# Shaping a minibinder against a Glycomyces DUF2267 protein

The target was a DUF2267 domain-containing protein from Glycomyces.

Target sequence: MNEPAIFRDAIRAVAFGDGATARRIHDDLDEAAHERLFAFAIAVMSVCIEHRFAEDATHEAFRAFANEMREDFRDADPPPKPLAVEVVLRGFAGEDHLLDEIPVEDQTVLRYPLIRKIVADDPELQAGFDGVLDQAEALLEAWAEQEP

Starting binder sequence: MKKEDIRLRGLLFKLKYLKSQNPEFGKEQIEEIRELIRSDDPDKKKLALEVGREALKEYYENYRR

Predicted structure:
Amino acid sequence: MNEPAIFRDAIRAVAFGDGATARRIHDDLDEAAHERLFAFAIAVMSVCIEHRFAEDATHEAFRAFANEMREDFRDADPPPKPLAVEVVLRGFAGEDHLLDEIPVEDQTVLRYPLIRKIVADDPELQAGFDGVLDQAEALLEAWAEQEP
Amino acid sequence: MKKEDIRLRGLLFKLKYLKSQNPEFGKEQIEEIRELIRSDDPDKKKLALEVGREALKEYYENYRR
Repeated sequence: MNEPAIFRDAIRAVAFGDGATARRIHDDLDEAAHERLFAFAIAVMSVCIEHRFAEDATHEAFRAFANEMREDFRDADPPPKPLAVEVVLRGFAGEDHLLDEIPVEDQTVLRYPLIRKIVADDPELQAGFDGVLDQAEALLEAWAEQEP
Repeated sequence: MKKEDIRLRGLLFKLKYLKSQNPEFGKEQIEEIRELIRSDDPDKKKLALEVGREALKEYYENYRR
């Protein structure tokens, strides 16, 4: 099993809206692999958020984005909660205390919708998605550099 | 949004998720990271990253199955 390639394929499938491929890969992973993929997904989401809001990380921008996600994902089951989207974005922008105000499950469930929405809106991220994956792998390495 | 902050924010997000799975894990380290990054001081941000990395090491040694 080449786990880095499998994880890259899983997240690419999410980012480009290939639900069938994403589900197939997730169904084949054991629990330990799911935990490692979760960490990679958080890293990819982080890179996407940083890119999307590099120039405009205001509360108004976050609220507008949350409203767009509500509309774009209105048929999802369950649909993303706009307040949770705003809380996650504001937390990444520096107000991390807000992350204590909603259940962790309402935050972590957003990792794939955030990746999908940000990539779908940005042709440069689509064209350079391998670069996003590379940056996310570098984040994982930075977080685990002192692991035994 | 700064690249240096993304490393800390992603790490903090991950630590909070791990704490949700093991409520006794990480409470003091998460609070210490929050205090360190409140001042927007680059040296304190570097220390916060180190605190978070050590917390992950503790998690893998004592909580992961």

All structures and outcomes described here were predicted by computation, and none was measured in an experiment.

## The start of helix 1 and a site on helix 3

The first design, I6V+R9Y, was about level with the starting binder in predicted binding. Both positions lay on the binder's first helix. Valine kept the isoleucine's contacts with target S46 and E50 and also reached F92. Tyrosine stayed against target F92 and G94, but traded the arginine's salt bridge to target D96 for simple packing. Binder M1 gained contacts with target F53 and F62, to no net benefit, so the starting sequence remained the current lead.

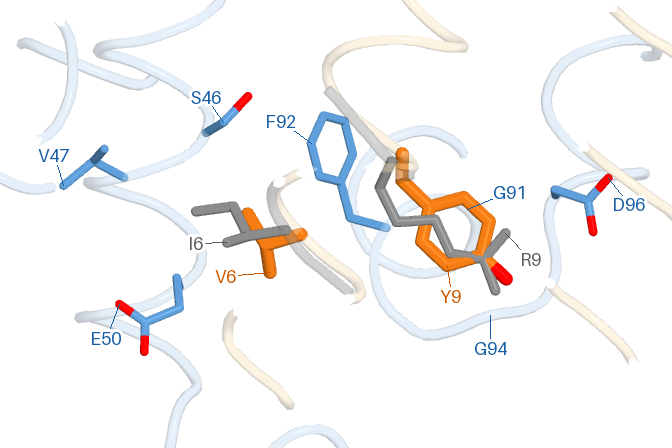
I6V+R9Y near target S46, E50, F92 and D96, with old side chains in gray, new ones in orange and target residues in blue. The close-ups each come from a single predicted structure, whose polar contacts are dashed; the text counts only contacts that most of the models share.

E50K, on the binder's third helix, left predicted binding essentially unchanged. Neither the glutamate nor the lysine made lasting contact with the target, which probably explained why a full charge reversal mattered so little. The replacement was not kept.

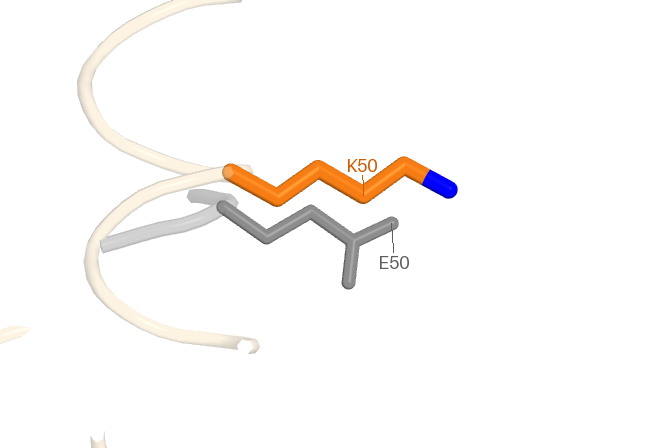
The binder's E50K replacement, with no target residue near enough to be drawn.

R7G, on helix 1, gave a far better predicted binder and became the current lead. The arginine had rested against target L139 and A142. Glycine gave up those contacts but preserved the backbone hydrogen bond to target W143. Elsewhere, binder K3 now met target E50, and binder K14 formed a salt bridge with target E145. Glycine usually costs a helix some stability, so the gain suggested a steric benefit: without the long side chain, the helix may have settled more comfortably against the target.

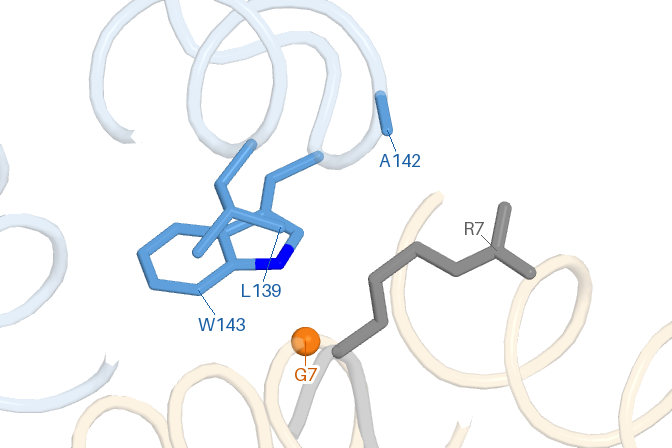
R7G beside target L139, A142 and W143.

I6V, now made alone on the lead carrying G7, produced neither a better nor a poorer predicted binder. Both side chains touched target S46, E50 and F92, so the extra carbon of isoleucine appeared dispensable. Farther away, binder K14 moved from target E145 to W143, binder Y60 lost its hydrogen bond to target E145, and binder R65 reached target E31. The current lead kept I6.

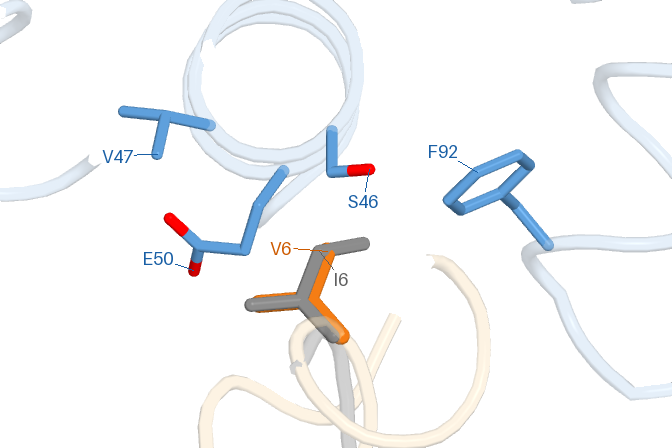
I6V beside target S46, V47, E50 and F92.

## Along helix 1 and at the binder's tail

Y17W, farther along helix 1, made no appreciable difference to predicted binding and was set aside. Tryptophan lay against the same target residues as tyrosine, F38, V104 and T108, while binder K16 lost its hydrogen bond to the backbone of target D96. This patch seemed to accept either aromatic side chain without rewarding the larger one.

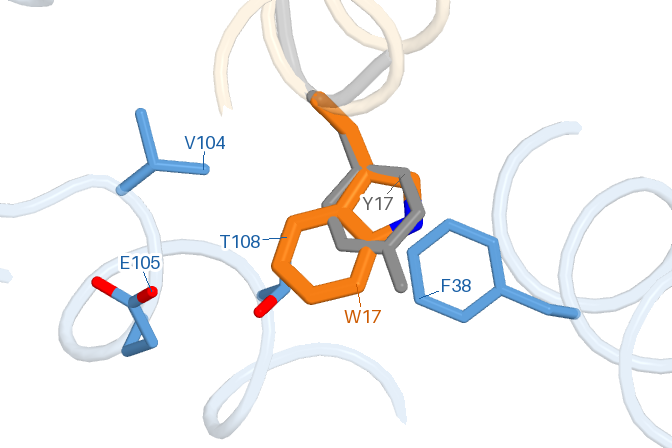
Y17W among target F38, V104, E105 and T108.

The I6W design was a far poorer predicted binder than the current lead. Tryptophan retained target E50 and F92, left S46, and spread onto I49, F53 and A93. In the same design, binder M1 lost its contacts with target I49 and F92. The bulky ring probably competed for a surface that the binder's own methionine already covered, a problem that isoleucine and valine were small enough to avoid.

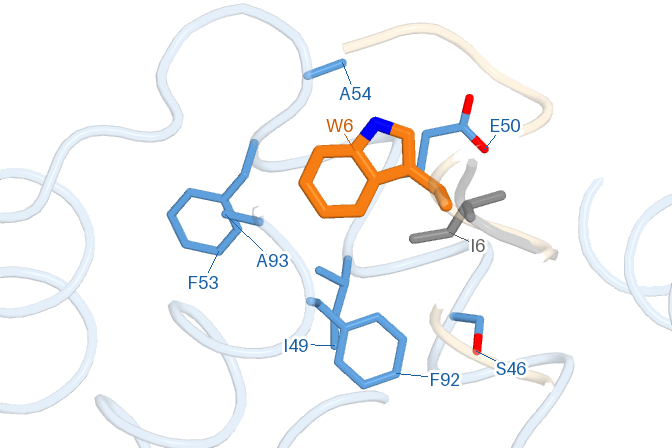
I6W with target S46, I49, E50, F53, F92 and A93.

With R65Y, at the binder's C-terminus, predicted binding stayed about where it was. Neither residue engaged the target consistently from this loop position, so the ring apparently had nothing to contribute. The current lead still differed from the start only by R7G.

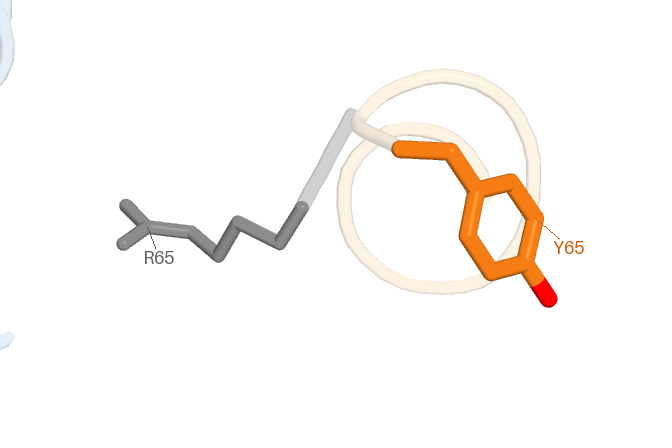
R65Y, with the old binder superimposed on the new pose and no target residue close enough to show.

K14L+K16L, in the middle of helix 1, yielded a better predicted binder, and both replacements joined R7G in the current lead. At position 14, leucine gave up the salt bridge to target E145, kept target A39 and added F38 and W143. At position 16, leucine kept target L99 but lost the salt bridges to D96 and D100 and the hydrogen bond to the D96 backbone. Binder R34 gained a hydrogen bond to that backbone, and binder R53 gained one to the backbone of target E145. Nonpolar packing may have outweighed the lost ion pairs, although the gain could not be assigned to either leucine alone.

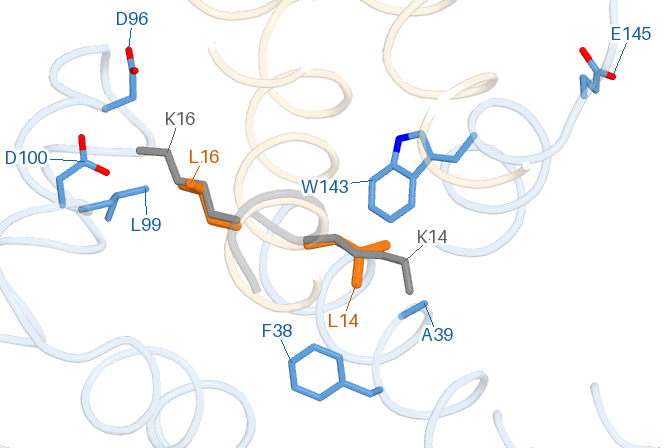
K14L+K16L with target F38, A39, D96, L99, D100, W143 and E145.

## Around target W143

L14A turned the current lead into a much poorer predicted binder. Leucine had spanned target F38, A39 and W143, whereas alanine only grazed F38 and I42. The hydrogen bonds from binder R34 and R53 to the target backbone also disappeared, and target E145 now lay near both E54 and K57 of the binder. Position 14 appeared to need enough length to reach across this patch. That argued for keeping leucine, but did not reveal how much of the earlier gain over lysine it had supplied.

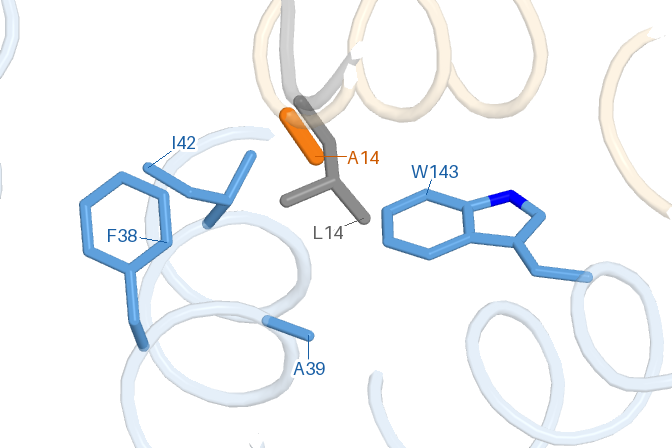
L14A facing target F38, A39, I42 and W143.

A far poorer predicted binder also came from R53Y, on helix 3. The arginine had lain along target W143 and E145, donated a hydrogen bond to the E145 backbone and paired with E147. Tyrosine touched only target A142 and W143. A rigid ring seemed ill suited to following the target's C-terminal loop, though this design alone could not show which lost interaction mattered.

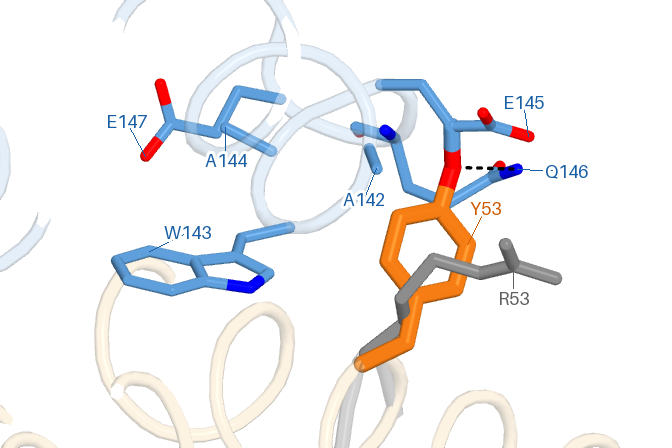
R53Y beside the target stretch from A142 to E147.

R53Q, at the same position, was on a par with the current lead as a predicted binder. Glutamine preserved the contacts with target W143 and E145 and made its hydrogen bond to the backbone of A142 instead. The salt bridge to target E147 vanished at no evident cost, suggesting that a flexible side chain able to bond to the backbone mattered more than positive charge. R53 was retained.

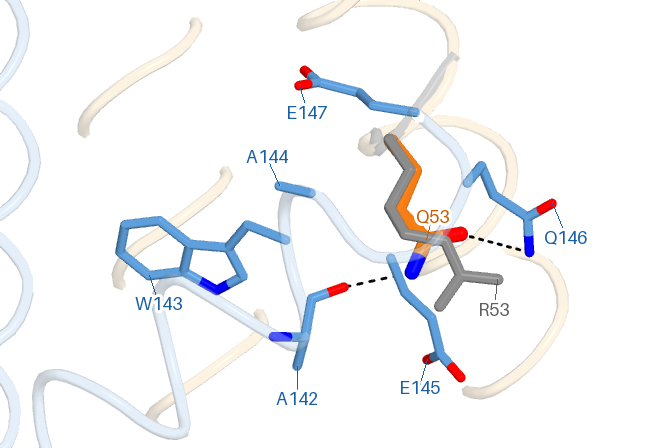
R53Q with target A142, W143, E145 and E147.

Back on helix 1, L11V made a much poorer predicted binder and was discarded. Both leucine and valine touched target W143, and binder I6 even gained a contact with target L139, so the contacts did not explain the drop. Valine is shorter, branches closer to the backbone and favors helices less, any of which might have contributed.

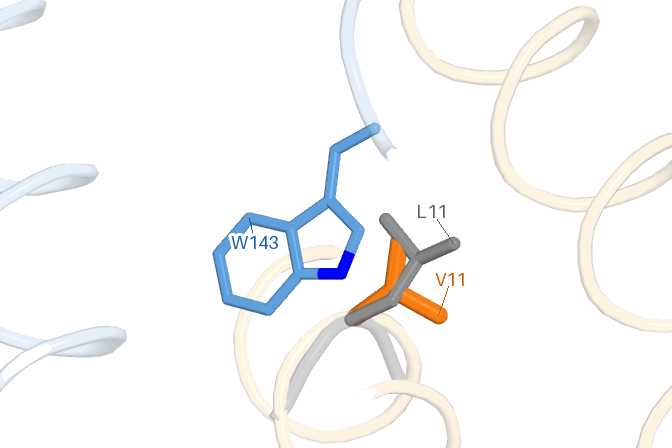
L11V next to target W143.

## The target's acidic patches at D96 and E145

The R9E+S20D design was a poorer predicted binder than the current lead. At binder position 9, glutamate still touched target F92 but lost G94, and it placed a negative charge beside target D96, the arginine's former salt-bridge partner. At position 20, aspartate met target V104 just as serine had. Repulsion from D96 was a plausible cause, but neither replacement was tested alone, and neither was carried forward.

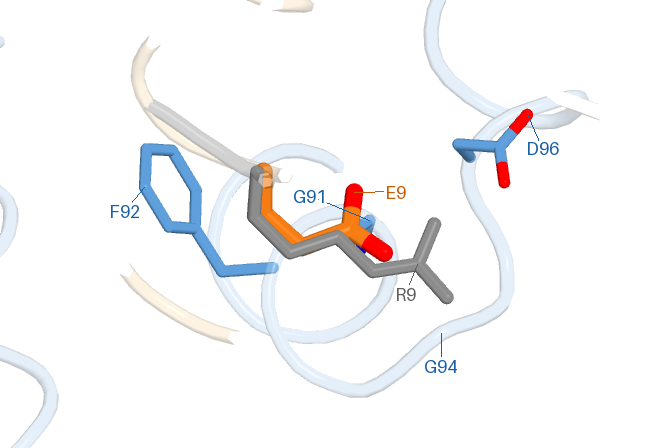
R9E near target G91, F92, G94 and D96.

R9Y by itself gave a predicted binder comparable to the current lead, which therefore kept R9. Tyrosine covered target F92, G94 and D96 without the salt bridge, while binder R38 picked up an ion pair with D96. As in the first design, a positive charge at position 9 appeared optional, perhaps because ring packing, helped here by the other arginine, made up the difference.

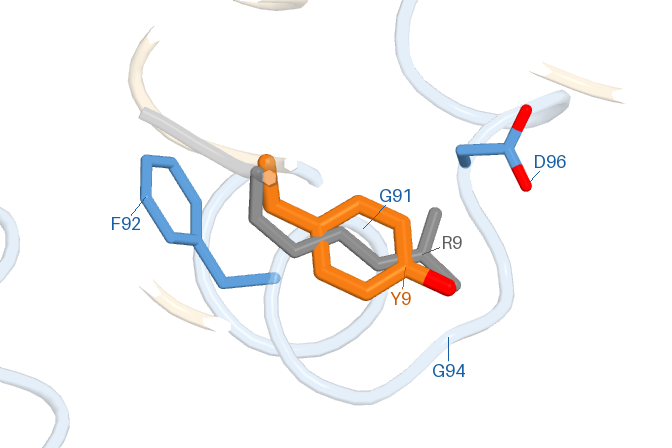
R9Y against target G91, F92, G94 and D96.

R53F, on helix 3, resulted in a far poorer predicted binder. Phenylalanine held on to target W143 alone, losing the arginine's packing and hydrogen bond at target E145 along with the salt bridge to E147. Taken with tyrosine and glutamine, this suggested that covering W143 was not enough, and that the side chain also had to reach E145 or bond to the nearby backbone.

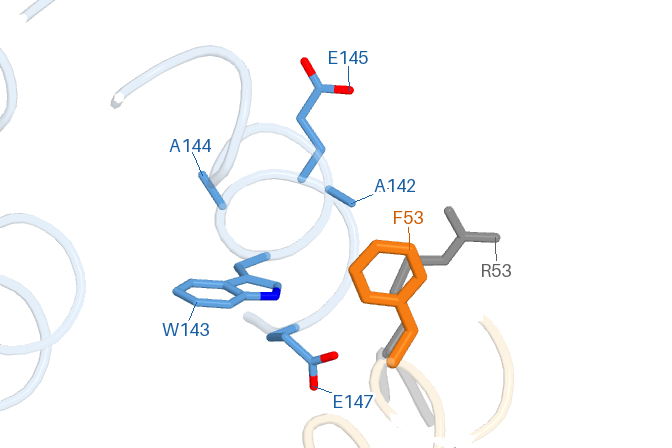
R53F with target A142, W143, A144, E145 and E147.

R34K, on helix 2, gave a poorer predicted binder despite conserving the charge. Arginine had bridged target D96 and D100 while resting against D96 and hydrogen bonding to its backbone. Lysine kept only the salt bridge to D100, and binder L12 also lost touch with target D96. The broad guanidinium group of arginine can serve several acceptors at once, which the compact amine of lysine apparently could not do here.

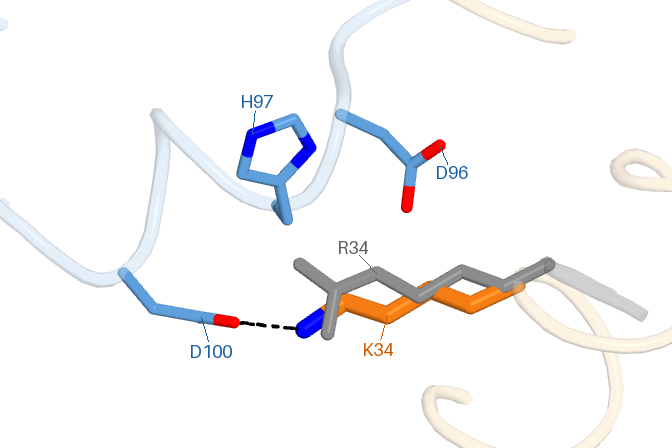
R34K beside target D96, H97 and D100.

## The interface as a whole

The best design carried R7G+K14L+K16L. It was a far better predicted binder than the starting sequence, and its interface was modelled with confidence.

Final binder sequence: MKKEDIGLRGLLFLLLYLKSQNPEFGKEQIEEIRELIRSDDPDKKKLALEVGREALKEYYENYRR

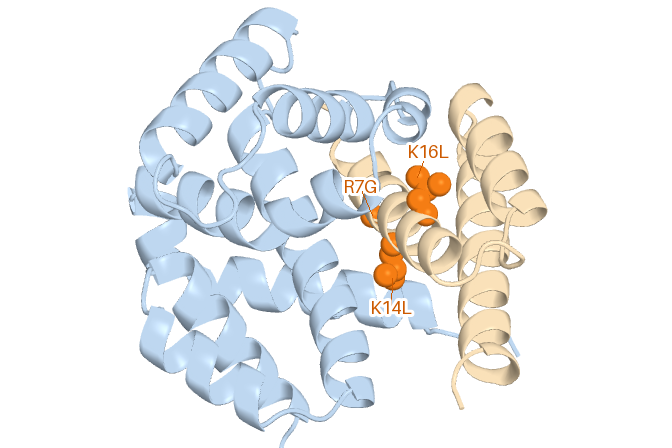
The whole final complex, with the target in pale blue, the binder in pale orange and the side chains that differ from the start as orange spheres.

The predictions favored a binder that laid a largely nonpolar face of helix 1 across the target. Near target W143, they preferred glycine to arginine at binder position 7, and leucine to the smaller residues tried at 11 and 14. Leucine at 16, against target L99, was favored as part of a pair with L14. Position 6 suited isoleucine or valine, position 9 arginine or tyrosine, and position 17 tyrosine or tryptophan. Binder M1 and F13 both sat against the hydrophobic surface around target F92, but neither was varied, so their preferences remained unknown.

On the flanks, the predictions favored polar side chains that reached the target backbone: arginine at binder position 34 for target D96 and D100, and arginine or glutamine at 53 for the target's C-terminal stretch. They argued against tryptophan at binder position 6, valine at 11, alanine at 14, lysine at 34, and tyrosine or phenylalanine at 53. Acidic residues at 9 and 20 were disfavored when introduced together, while the replacements at 50 and 65, away from the main contact surface, offered no predicted gain.